The target is PCu(A)C, a copper chaperone from Devosia. Its site combines a patch of β-strands with several neighbouring loops, and the binder is an antibody Fv.

Target sequence: MKNLILAALVGGWATTVFGAELPMMLVDDLMVEEAWARVKPDGVEVYLVINNRNLTGVGPLGIEVPGATMTQVVRSDGGTFEPTLPPHAELYMQPGGVRVEATGISVGGKVPVSVSLGEARVTFNARILGAGEPPPDHHDYDHS

Starting antibody: VH: QITLKESGPTLVKPTQTLTLTCTFSGFSLSGFGVIVSWIRQPPGKALEWLASISSRDRKYYNPSLKSRLTVTKDTSKNQVVLTMTNMDPVDTATYYCARMDLEGLDYWGQGTLVTVSS VL: DIQMTQSPSSLSTSVGDRVTITCRASQDIKIFRAWYQQKPGKAPKLLIYDATSLQSGVASRFSGSGSGTDFTFTISSLQPEDVATYFCQQLNTVSFTFGQGTKLEIK

Folding the sequences together gives this model.
């Protein structure tokens, strides 16, 4: 039920994504590294980590939650925007910061999320956080 | 609320190594996907990007200077350190650290003038 | 290596005048372009990002327009506090680069 319905809602013909696991490469070296969600009274709030490993800038990015009536990317001050990432930039979303707000959807255990750049598109699931559970906080990586 | 400040020597002799520290507050390199960049400006000349370091410890260097530059961070101290070897009088400049997010270099330190002379 | 050519190098005009500063990029930099203001002895201040977007707290008299190869910065009505040097920047490549600056003065 879930994945087949979501694939049909992604738009376009016969596109189906089953069991997609993060991290995923969208196009070139643009990586969707993590995805988390929190249930809200009228929908979900999604937090993505997207890393532009390319030598050039990318964007604007399209971000959708299949099945939602409205999806917006929101800044900490509440304003909406379409994300762009300069070379080597990381878009790191969290509660109270940049985040995806999707309304008009009811979800069970995982939230379908679609990220696009031009015609390129990937779809994956965001894990729903438990009550009071914060999203993962990225620590410095050890570069050896 | 967001501030950055450069510290280090203001006078360096040719061939010596320059070490500059950027101390910042109001944001963290462990909690947000931001970048701290080093940029210099010779007196009366254009800004030149030197190096950047991300919250995920990814390091980027100006290719023309890469062999002379090292950037590191100490997340617990909210510090980023730039090291530049084999200084020359042409490296005399004001050195800035700045925060880069999706909007570009949105917060800058006040800068520190480093003079390279005998 | 993207070269940024900025013109004019200096400009002297009157309060209330429209100011236009141009940049040319040696390659298409798409929307990855920004404009900065720098007053003497101070660090640059970001005014415009993503080609046309105003940074928070920046007056609406400032604007950006044009293409990824030929683009402009405009002050619709010059104010005394706008005396500064203005720089364009490209962020489409890792080695991001700046224009040489335009020194703006009031007659």
């Amino acid at each position: 039920m879930k994945n087949l319905i979501l694939a049909a809602l992604v738009g376009g013909w016969a596109t189906t994504v089953f069991g997609a696991e993060l991290p995923m490469m969208l196009v070139d070296d643009l990586m969707v590294e993590e995805a988390w969600a929190r249930v809200k009274p009228d929908g979900v709030e999604v937090y993505l980590v997207i890393n532009n490993r390319n030598l050039t800038g990318v964007g604007p990015l399209g971000i959708e939650v299949p099945g939602a009536t409205m999806t917006q990317v929101v800044r900490s001050d509440g304003g909406t925007f379409e994300p762009t990432l300069p070379p080597h930039a990381e878009l790191y979303m969290q509660p109270g910061g940049v985040r995806v707000e999707a309304t008009g959807i009811s979800v069970g255990g995982k939230v379908p999320v679609s990220v696009s750049l031009g015609e390129a598109r990937v779809t994956f699931n965001a894990r729903i956080l438990g009550a009071g559970e914060p999203p993962p906080d990225h620590h410095d990586y050890d570069h050896s | 609320q967001i501030t950055l400040k450069e510290s280090g020597p203001t006078l360096v002799k040719p061939t010596q190594t320059l070490t500059l520290t950027c101390t910042f507050s109001g944001f963290s390199l462990s909690g947000f996907g931001v970048i701290v960049s080093w940029i210099r400006q010779p007196p009366g000349k254009a800004l030149e990007w030197l190096a950047s370091i991300s919250s995920r410890d990814r390091k980027y260097y100006n290719p023309s200077l890469k062999s002379r530059l090292t950037v590191t961070k100490d997340t617990s101290k909210n510090q980023v350190v730039l090291t530049m070897t084999n200084m020359d009088p042409v490296d005399t400049a004001t050195y800035y650290c700045a925060r880069m997010d999706l909007e570009g270099l949105d917060y800058w330190g006040q800068g520190t003038l480093v003079t390279v002379s005998s | 290596d993207i070269q940024m050519t900025q013109s004019p190098s200096s400009l002297s005009t009157s309060v209330g005048d429209r100011v236009t500063i141009t940049c040319r990029a040696s390659q298409d930099i798409k929307i990855f372009r920004a404009w900065y203001q720098q007053k003497p002895g101070k660090a640059p201040k970001l005014l415009i990002y993503d080609a046309t977007s105003l940074q928070s707290g920046v007056a609406s008299r400032f604007s950006g327009s044009g293409s990824g190869t030929d683009f402009t910065f405009t002050i619709s009505s010059l104010q005394p506090e706008d005396v500064a040097t203005y720089f364009c920047q490209q962020l489409n490549t890792v080695s991001f680069t700046f224009g040489q600056g335009t020194k703006l003065e009031i007659k």

Numbering runs sequentially along each chain, with H: and L: marking the heavy and light chains and target residues left unprefixed. All structures and binding outcomes here are computed, not measured. Each variant is made from, and compared with, the best design so far, called the incumbent.

How would you classify threonine in place of L:Phe32, together with serine in place of L:Val94: enhancing, neutral, or detrimental? Detrimental to predicted affinity. In the incumbent, L:Phe32 of CDR-L1 lies against two target loops, touching Gly57, Val58, Thr84, Leu85 and Pro86, while L:Val94 of CDR-L3 meets Pro87 and His88. The variant cannot be placed reliably on the target. Small polar side chains probably cover this surface poorly, though neither swap can be blamed separately.

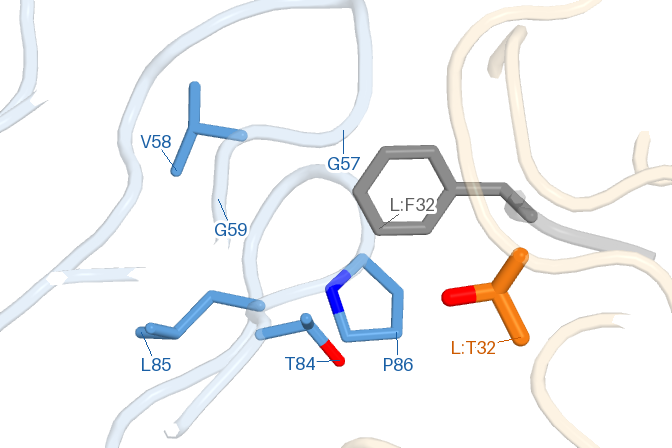
Threonine in place of L:Phe32, overlaid on the incumbent's pose, with the old side chain gray, the new one orange, and target residues including Gly57, Val58 and Pro86 blue. In every panel, a dashed line is a polar contact in that particular model; the text goes by what most predictions agree on, which may be fewer bonds.

Does threonine in place of H:Asp57, paired with tyrosine in place of L:Phe32, reduce the binder's affinity? Yes, it is predicted to. H:Asp57 in CDR-H2 has no consistent partner on the target, whereas L:Phe32 is closely surrounded. Suspicion therefore falls on the tyrosine, but with two swaps and no dependable pose, this variant cannot settle the matter.

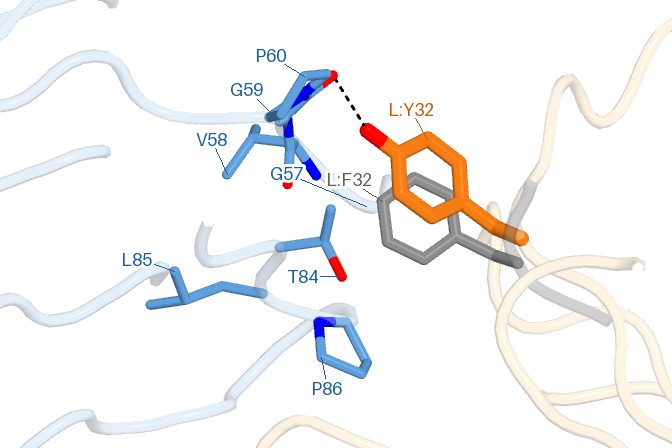
Tyrosine in place of L:Phe32, beside target residues Gly57 to Pro60 and Thr84 to Pro86.

Can you tell whether tyrosine in place of L:Phe32, on its own, damages the interface? Yes, modelled binding suffers. Again no trustworthy pose emerges, so one added hydroxyl is enough to do harm. The space between the two loops seems to suit a plain hydrophobic ring better than a longer one with a polar tip.

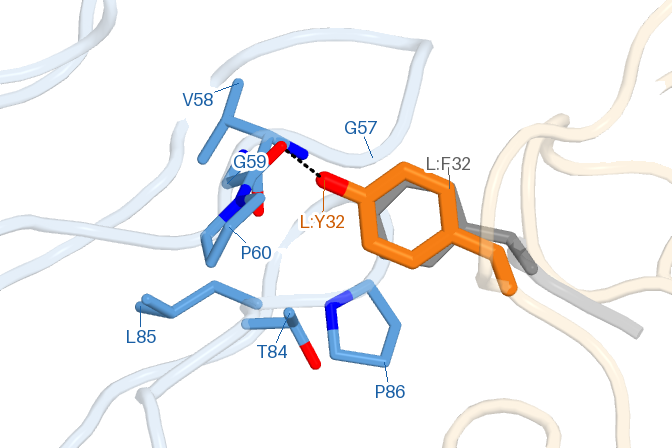
The single swap to tyrosine at L:Phe32, with target residues including Val58, Thr84 and Leu85.

What is your verdict on phenylalanine in place of H:Tyr60: tighter, looser, or the same binding? Tighter, by prediction. This CDR-H2 ring rests against the target's His88 both before and after, so the contacts do not explain the gain. Possibly the hydroxyl loses water at the interface without finding a partner. This variant becomes the incumbent.

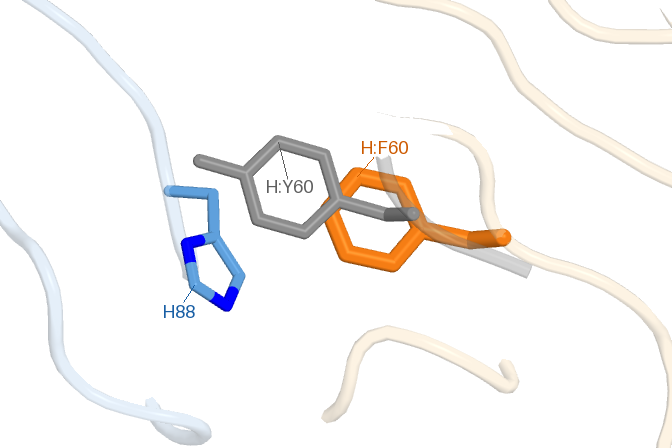
Phenylalanine in place of H:Tyr60, next to the target's His88.

Does tyrosine in place of L:Asn92 lower affinity for the target? No, computed affinity seems steady. The CDR-L3 asparagine hydrogen-bonds to the backbone of Gly57 through both its side chain and its main chain. Tyrosine keeps the main-chain bond and leans on Thr56 and Gly57. Elsewhere, L:Phe96 gains contact with Pro87, and L:Lys30 loses its hydrogen bond to Gly57. New packing plausibly balances lost bonds, and the incumbent stays.

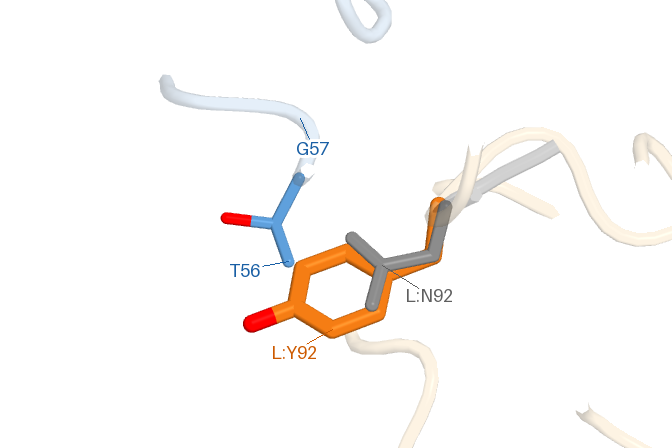
Tyrosine in place of L:Asn92, alongside the target's Thr56 and Gly57.

Would tyrosine in place of H:Gly33, with lysine in place of H:Arg56, compromise the binder's hold? Yes, the hold is expected to weaken. H:Arg56 in CDR-H2 forms salt bridges with Glu33 and Glu90, while lysine merely rests against Glu90. In CDR-H1, the glycine only grazes Glu90, and the tyrosine lies against Ala89 and Glu90. The lost salt bridges may outweigh that added contact, although this pair alone cannot separate the effects.

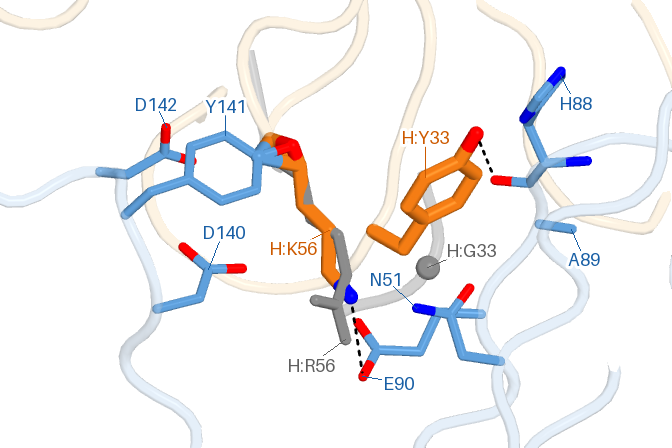
Lysine in place of H:Arg56 and tyrosine in place of H:Gly33, with target residues including Asn51, Ala89 and Glu90.

Is isoleucine in place of L:Lys30 enhancing, neutral, or detrimental? Strongly detrimental to predicted binding. This CDR-L1 lysine donates a hydrogen bond to the backbone of Gly57, which an isoleucine side chain cannot do, and the variant has no reliable pose. Yet the same bond disappears at no net cost with tyrosine in place of L:Asn92, so its loss is an incomplete explanation. A branched, hydrophobic residue may also disturb the loop that carries L:Phe32.

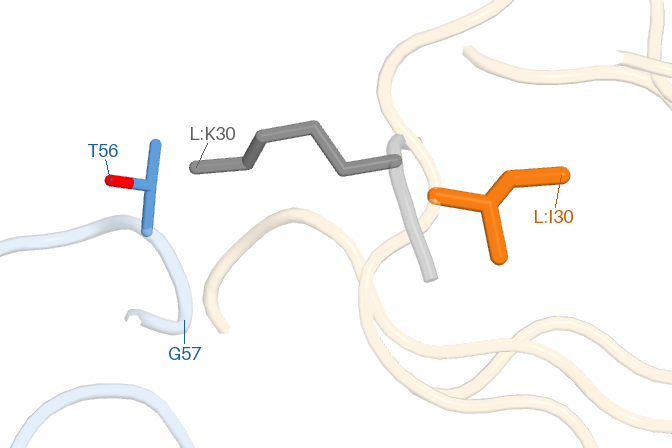
Isoleucine in place of L:Lys30, near the target's Thr56 and Gly57.

Does lysine in place of H:Arg56, by itself, reduce affinity? Yes, predicted affinity drops sharply. The charge is conserved, but no convincing bound arrangement remains. Arginine's broad guanidinium group can engage Glu33 and Glu90 at once, which lysine's single amino group probably cannot match. The milder loss when tyrosine also replaces H:Gly33 suggests that the ring partly compensates in that pairing.

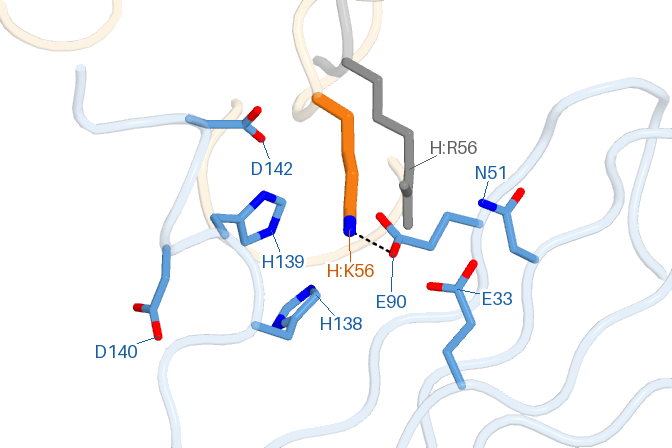
Lysine in place of H:Arg56, among target residues including Glu33, Asn51 and Glu90.

Could you say whether tyrosine in place of H:Arg58, combined with proline in place of L:Ile31, harms the interface? Yes, binding is predicted to suffer. The CDR-H2 arginine only brushes His88, whereas the tyrosine lies against Arg53 and hydrogen-bonds to it. L:Phe96 also picks up Pro87. In CDR-L1, however, proline gives up most of the isoleucine's contact with Thr84 and may constrain the backbone beside L:Phe32. That is a plausible cost, but neither swap is isolated.

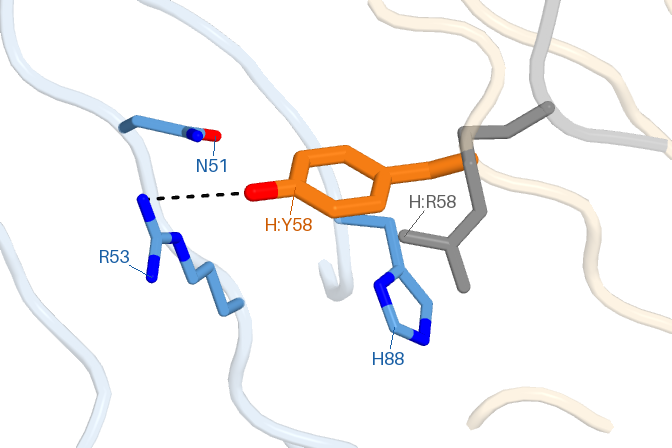
Tyrosine in place of H:Arg58, with the target's Asn51, Arg53 and His88.

Tighter, looser, or the same: how does the antibody bind with glutamate in place of H:Arg58? About the same, as modelled. Either side chain makes only glancing contact with His88, which may be why reversing the charge matters so little. Nearby, H:Arg56 now touches Asp142 but also approaches the like-charged Arg53. The incumbent, still carrying only the H:Phe60 swap, remains.

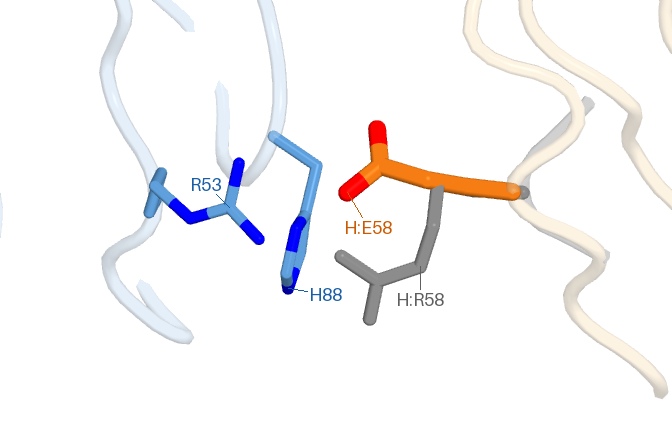
Glutamate in place of H:Arg58, with the target's Arg53 and His88.

Does glycine in place of H:Phe32 reduce the binder's affinity? No, computed affinity seems to increase. The incumbent's CDR-H1 ring sits against Tyr92 and His139 of the target, while glycine scarcely reaches Glu90, Tyr92 and His138. However, the backbone of neighbouring H:Gly33 gains a hydrogen bond to Glu90. Less bulk and more flexibility may let the loop settle against the strand. This variant takes over as the incumbent.

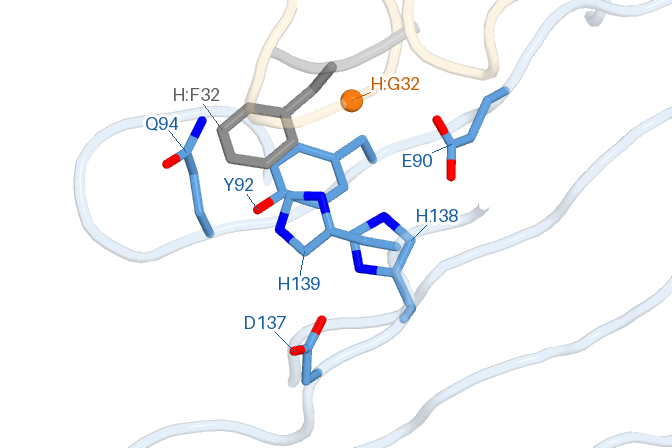
Glycine in place of H:Phe32, with target residues including Glu90, Tyr92, His138 and His139.

Would tyrosine in place of L:Phe32 compromise the hold of this new incumbent? Yes, the predicted hold weakens greatly. The tyrosine hydrogen-bonds to the backbone of Val58 and Gly59 and still touches Gly57, Val58 and Thr84, but it no longer reaches Leu85 or Pro86. L:Lys30 also loses its bond to Gly57, and H:Arg58 comes close to the positive Arg53. Satisfying the hydroxyl appears to shift the ring off its hydrophobic seat, a cost the new bonds do not repay.

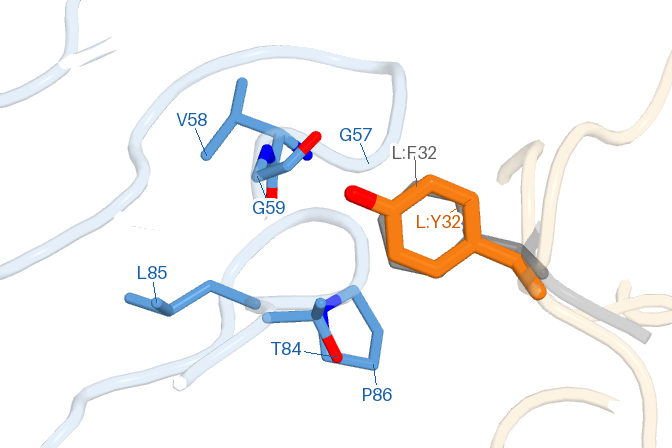
Tyrosine in place of L:Phe32, with target residues Gly57 to Gly59 and Thr84 to Pro86.

Which describes isoleucine in place of H:Ser30 plus proline in place of H:Gly33: enhancing, neutral, or detrimental? Detrimental, with a large predicted loss. Both original CDR-H1 residues form backbone hydrogen bonds, H:Ser30 to His139 and H:Gly33 to Glu90, and the variant's placement on the target is uncertain. Proline has no amide hydrogen to donate and restricts loop shape, making it the likelier cause, though the isoleucine may contribute.

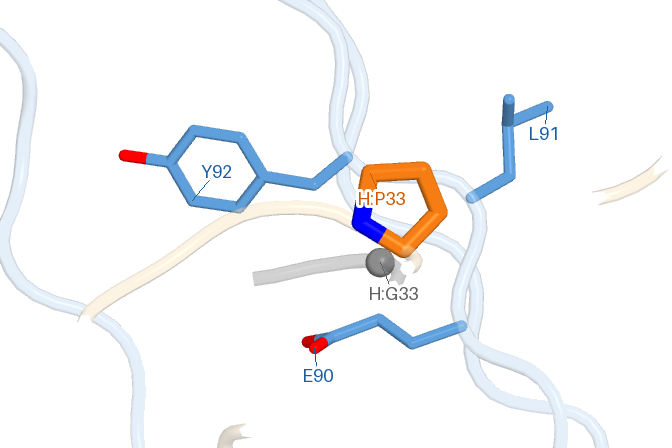
Proline in place of H:Gly33, beside the target's Glu90, Leu91 and Tyr92.

Does lysine in place of H:Arg58, together with tyrosine in place of L:Asn92, reduce affinity? No, the pair raises predicted affinity. Lysine settles against His88, which arginine only skims. The tyrosine again covers Thr56 and Gly57 and keeps the main-chain bond, while the bonds to Gly57 from the asparagine side chain and L:Lys30 are lost. Tyrosine alone is neutral in an earlier incumbent, which hints at a role for lysine, but the gain can be assigned only to the pair. Both swaps are kept.

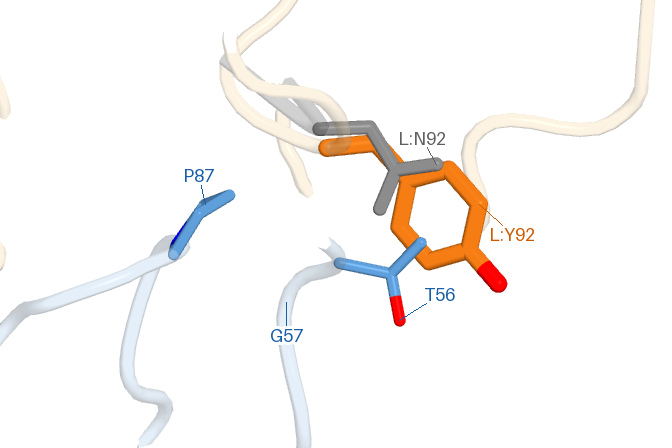
Tyrosine in place of L:Asn92, with the target's Thr56, Gly57 and Pro87.

This last variant is the best overall, and its predicted binding ranks far above that of the starting antibody. It carries glycine in place of H:Phe32, lysine in place of H:Arg58, phenylalanine in place of H:Tyr60 and tyrosine in place of L:Asn92.

Final antibody: VH: QITLKESGPTLVKPTQTLTLTCTFSGFSLSGGGVIVSWIRQPPGKALEWLASISSRDKKFYNPSLKSRLTVTKDTSKNQVVLTMTNMDPVDTATYYCARMDLEGLDYWGQGTLVTVSS VL: DIQMTQSPSSLSTSVGDRVTITCRASQDIKIFRAWYQQKPGKAPKLLIYDATSLQSGVASRFSGSGSGTDFTFTISSLQPEDVATYFCQQLYTVSFTFGQGTKLEIK

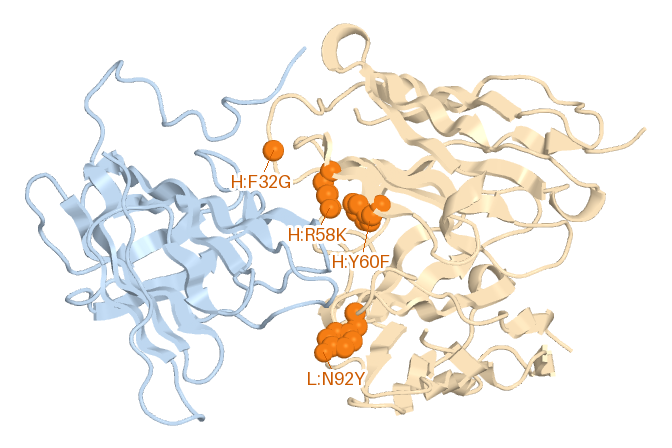
The whole final complex, with the target pale blue, the binder pale orange, and side chains that differ from the start as orange spheres.

Against this target, the predictions favor two anchors: phenylalanine at L:32, spanning the loops around Val58 and Pro86, and arginine at H:56, bridging Glu33 and Glu90. They also favor glycines at H:32 and H:33, where the backbone can reach Glu90, and phenylalanine at H:60 against His88. Lysine at H:58 and tyrosine at L:92 are favored together. Around these, the best model retains hydrophobic contacts from L:Ile31 and L:Val94, a salt bridge from H:Glu103 to Arg75, and hydrogen bonds from L:Tyr49 to Arg75 and L:Asp50 to Thr84, although none of these positions is tested alone.

The predictions argue against tyrosine at L:32, lysine at H:56 and isoleucine at L:30. Less certainly, because the evidence comes from paired swaps, they disfavor proline at H:33 or L:31 and small polar residues at L:32 and L:94. At the two anchors, even a close chemical relative is predicted to be a poor substitute.